A helical minibinder against a Bacillota CoA-binding domain

The starting design is a 67-residue minibinder that lays its first helix across a CoA-binding domain-containing protein from Bacillota.

Target sequence: MTIKDALAEKVWAVIGATHKTDKFGYKIYKCLKEHGYEVYPVNPNVESIDGDTCYPSLSALPVVPSVVDFVVPEAAGLAAIDECKQLGIKMIWLQPGADKPAVLAKAQEVGLDYIQDCVLVQLP

Starting binder: SEEEEEEEEEEEFEREFMRELFRRMAKLYKKRLFGDEELTEEEEEEFIEEFRKIFKEKYGYDVEEEQ

Along that helix, F13 rests on target loop residues V71, V72, P73, G97 and A98, while binder residues E14, F17, M18 and L21 gather around the target's F24. Salt bridges flank this core, joining binder E10, E16 and R24 to target K20, K100 and D99, respectively. From the second helix, Y59 reaches target L120.

All structures and binding outcomes here come from computation, not measurement. Each design is made from, and compared with, the best one so far, called the template.

1. E37R is predicted to bind more tightly, and becomes the template. Neither side chain at this binder loop position keeps a steady hold on the target, so the contacts don't explain the gain.

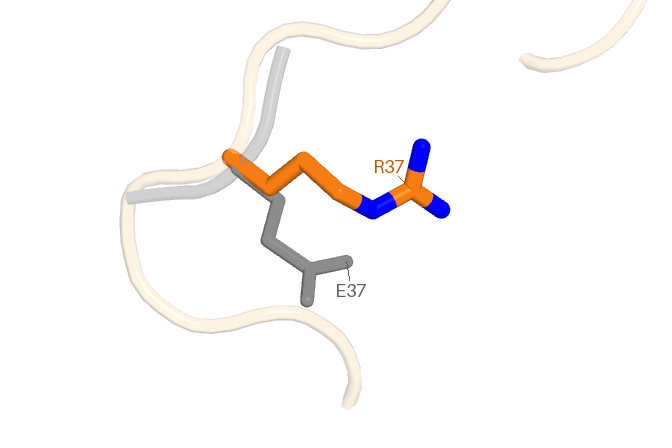
E37R, with the old binder laid onto the new pose: the old side chain is gray and the new orange, while target residues, blue in close-ups, are too distant to draw. Throughout, dashed lines are the polar contacts of just the one model drawn; the text counts only contacts that most of the models share.

2. With F17W, computed binding drops sharply. The phenylalanine sits mid-interface among target F24, I28, Q95, P96 and C118, whereas the tryptophan design cannot be placed reliably. The larger indole probably doesn't fit, and F17 stays.

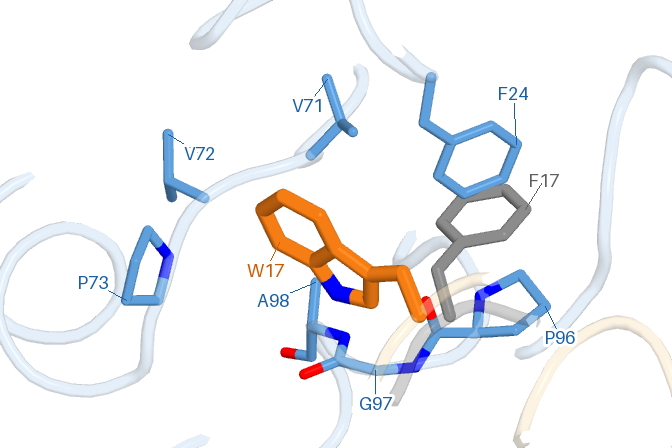
F17W among target F24, V71 to P73 and P96 to A98.

3. L21F leaves predicted affinity about where it was, and is not kept. This first-helix position trades target C118 for L120 and V121. Elsewhere, binder F17 gains target L120, binder R24 leaves target P96 and D99 for D117, and binder E10 loses its salt bridge. The gains and losses may simply cancel.

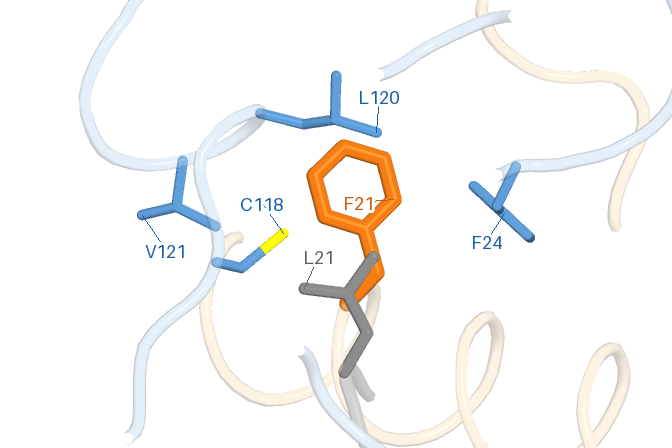
L21F beside target F24, C118, L120 and V121.

4. F13L is predicted to bind far more weakly, so the template stands. The ring lay against the target's V71 to P73 loop and G97 and A98, and with leucine no dependable pose emerges. Hydrophobicity alone seems insufficient here, perhaps because this surface needs a broad, flat partner.

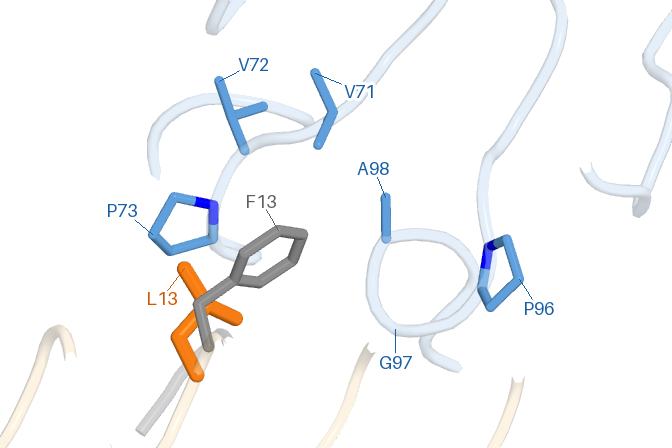
F13L against target V71 to P73 and P96 to A98.

5. Predicted affinity falls steeply for E14F/Y61R, and both mutations are dropped. Binder E14 lay against target K23 and F24 and hydrogen-bonded to the F24 backbone, while Y61, in a binder loop, only grazed target D22, F24 and K27. The new design has no convincing placement. Phenylalanine cannot make that hydrogen bond, which is a plausible cause, but the two mutations are not separated.

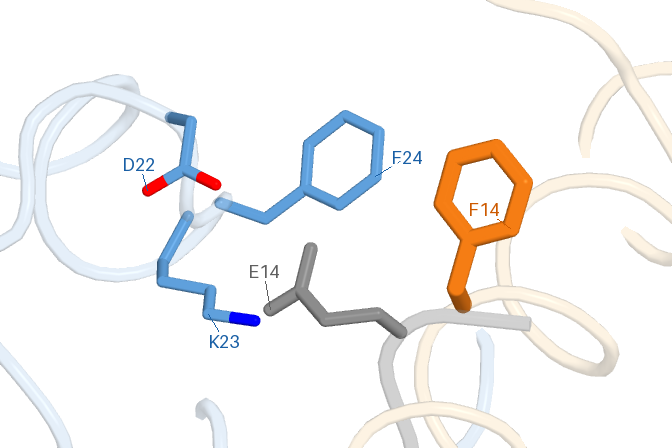
E14F, laid onto the earlier design's pose, near target D22, K23 and F24.

6. F17E is predicted to bind much worse and is discarded. The ring's packing around target F24, I28 and P96 gives way to an uncertain pose. Where tryptophan was probably too large, glutamate likely pays heavily for burying a charge in mostly nonpolar surroundings.

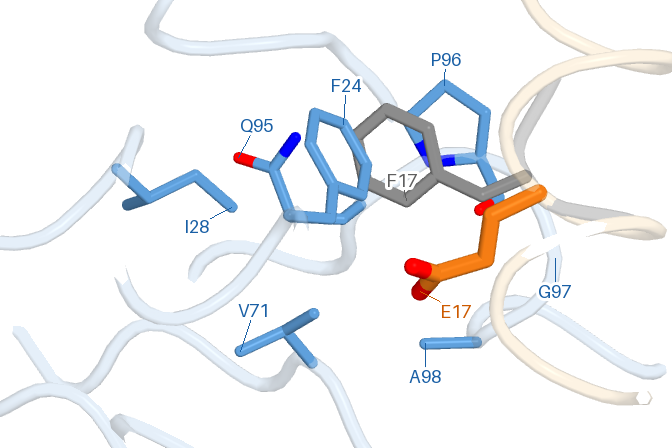
F17E among target F24, I28, V71 and Q95 to A98.

7. For F13S/E20R, computed binding goes far down, and the template is unchanged. Binder F13 covered the target loops around V72 and G97, and binder E20 leaned on target P96, but the double mutant finds no reliable seat. Given F13L, the missing ring is the natural suspect, though this pair alone cannot assign blame.

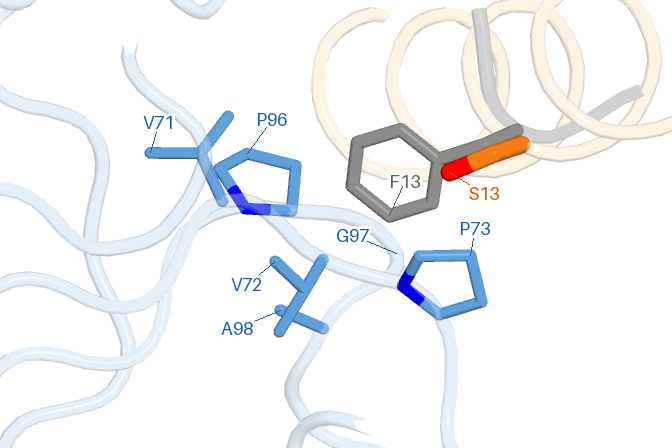
F13S, laid onto the earlier design's pose, with target V71 to P73 and P96 to A98.

8. Y61K raises predicted affinity and is carried forward. The tyrosine merely brushed target D22, F24 and K27, and the lysine makes no persistent contact in this model. The ring appears dispensable, but the contacts give no clear reason for the improvement.

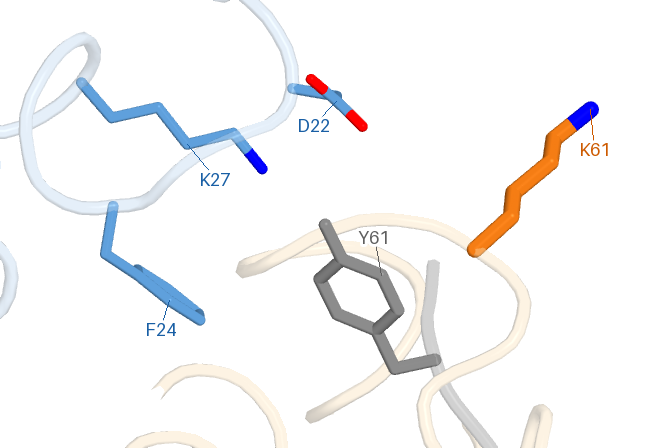
Y61K near target D22, F24 and K27.

9. E16Q/L21V is predicted to bind more weakly and is set aside. Binder Q16 touches target G97 and holds K100 through a hydrogen bond in place of the salt bridge. At binder position 21, leucine's packing against target P96 and C118 becomes valine's glancing contact with F24 and C118. The lost charge, the shorter reach or valine's poorer helix propensity could each contribute.

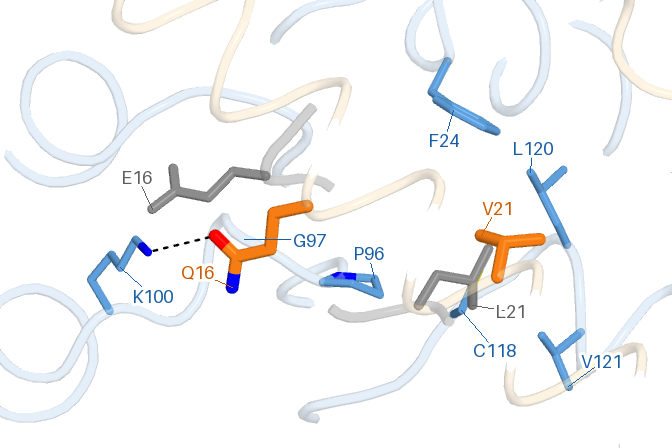
E16Q/L21V with target F24, P96, G97, K100 and C118.

10. Y59A makes no real difference to computed binding, so the tyrosine stays. Its ring only skimmed target K27, L120 and V121. The alanine's backbone hydrogen-bonds to target K27, and binder E11 gains a salt bridge to target K23, which may offset whatever the ring supplied.

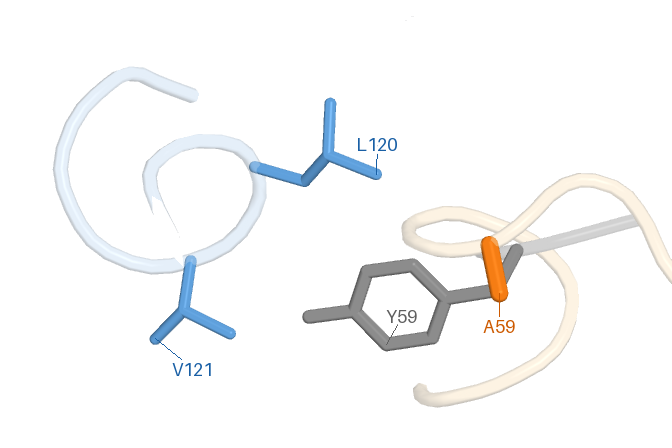
Y59A beside target L120 and V121.

11. E20R on its own is predicted to bind better, and joins the template. Arginine keeps the contact with target P96 and adds a salt bridge to D99, so the gain plausibly comes from replacing an acid with a base beside that aspartate. Binder R24 shifts from target P96 to V121 and a salt bridge with D117, although binder E16 now lies near the like-charged target D99. This result also points to F13S as the problem in design 7.

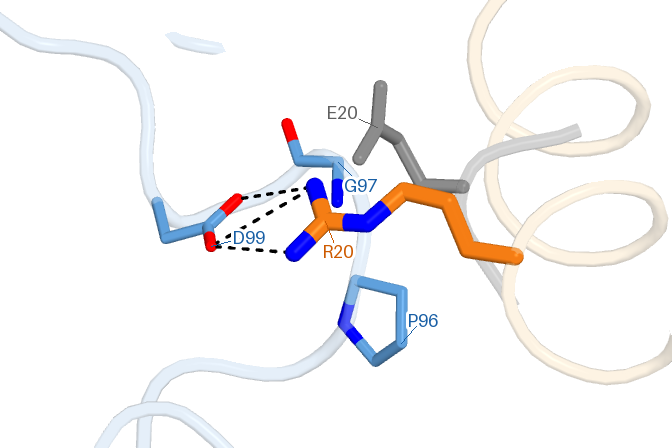
E20R beside target P96, G97 and D99.

12. Computed binding goes down with Y59K, which is not adopted. Tyrosine's light contacts with target F24, K27 and L120 shrink to a brush with K27, and binder M25 loses target V121. Since alanine was tolerated, a positive charge near target K27 is a likelier cause than loss of the ring.

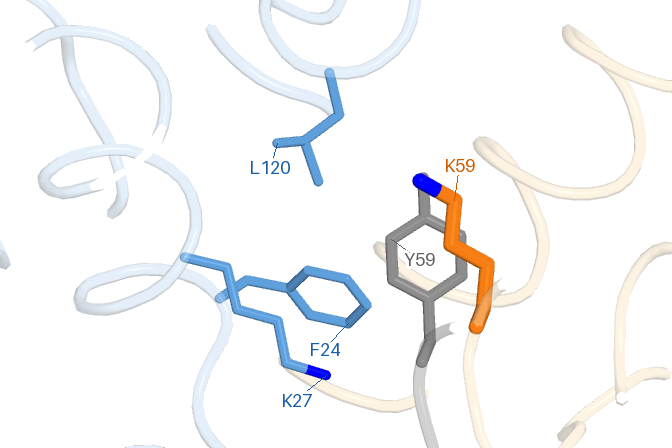
Y59K near target F24, K27 and L120.

13. F17L/M18A is predicted to bind more tightly and becomes the template. Binder L17 retains target F24 and P96 but gives up I28, Q95, C118 and L120, while binder A18 still touches target F24. Binder K61 now also rests against that ring, and the backbone of binder Y59 hydrogen-bonds to target K27. Less bulk may let this part of the binder settle closer, though either mutation could be responsible.

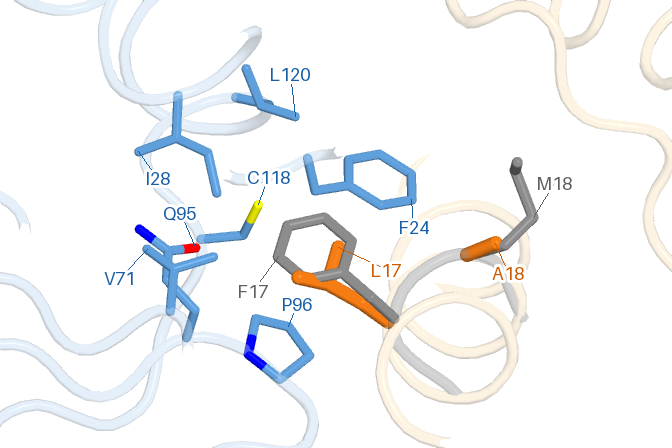
F17L/M18A among target F24, I28, Q95, P96, C118 and L120.

14. Predicted affinity holds steady with R24M, and the arginine is retained. Methionine gives up the salt bridge to target D117, keeps V121 and adds C118. Binder L21 also picks up target C118, and binder E16 no longer crowds target D99. Together, these changes seem to compensate for the lost ion pair.

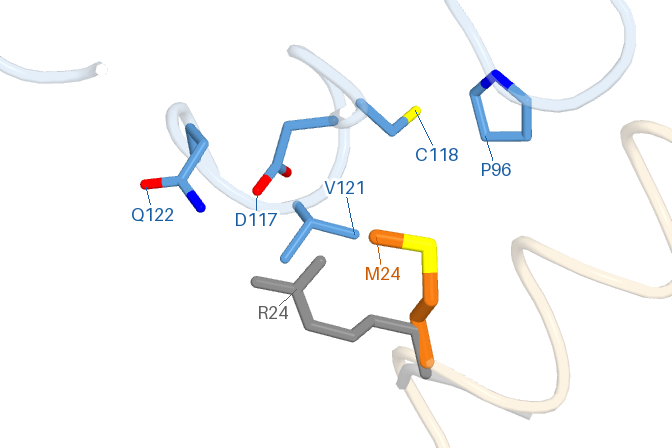
R24M near target P96, D117, C118, V121 and Q122.

15. L17F is predicted to bind about equally well, so leucine remains. The restored ring regains target I28, Q95, C118 and L120 to no evident benefit. Because this design differs from design 11 only by M18A, the gain in design 13 appears to come from the alanine.

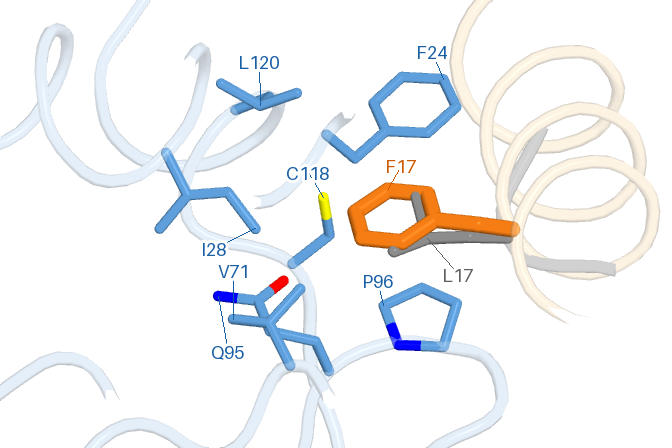
L17F among target F24, I28, Q95, P96, C118 and L120.

16. A18Y sends predicted affinity sharply down and is rejected. Alanine sat directly against target F24, and with tyrosine the binder's placement becomes unreliable. Space there is probably tight, which would explain why alanine does best, flexible methionine is tolerated and a rigid ring is not.

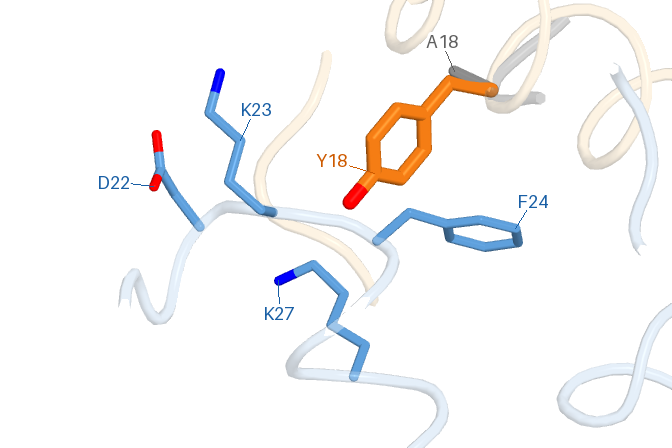
A18Y beside target D22, K23, F24 and K27.

The best design overall is design 13, which carries F17L/M18A/E20R/E37R/Y61K. It is predicted to bind far more tightly than the start, with a confidently modelled interface.

Final binder: SEEEEEEEEEEEFERELARRLFRRMAKLYKKRLFGDRELTEEEEEEFIEEFRKIFKEKYGKDVEEEQ

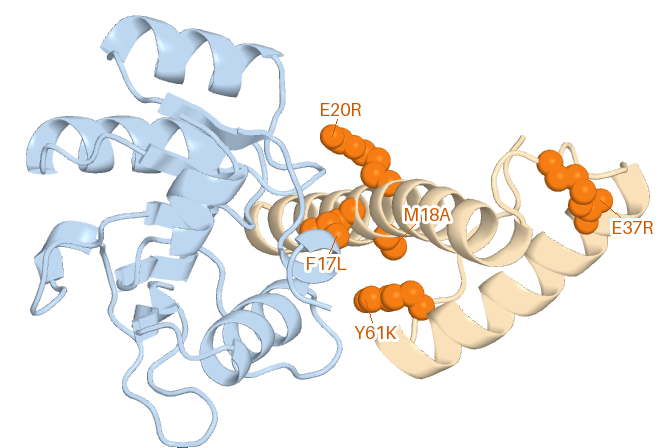
The final complex, with the target pale blue, the binder pale orange and side chains that differ from the start as orange spheres.

Against this target, the predictions favor a helix with a closely fitted nonpolar face. That means phenylalanine at binder position 13 against the target's V71 to P73 loop, leucine or phenylalanine at 17 between target F24 and P96, and a small residue such as alanine at 18. Leucine or phenylalanine serves at binder position 21. Binder E14 and E16 engage the target's F24 backbone and K100 and look worth keeping, though each was changed only in a pair.

Around that core, the predictions favor arginine at binder position 20, facing target D99, and accept arginine or methionine at 24. Binder R37 and K61 also help, for unclear reasons, although K61 ends up touching target F24 and hydrogen-bonding to the D22 backbone. They argue against removing the ring at binder position 13, tryptophan or an acid at 17, a bulky ring at 18, and lysine at 59 beside target K27.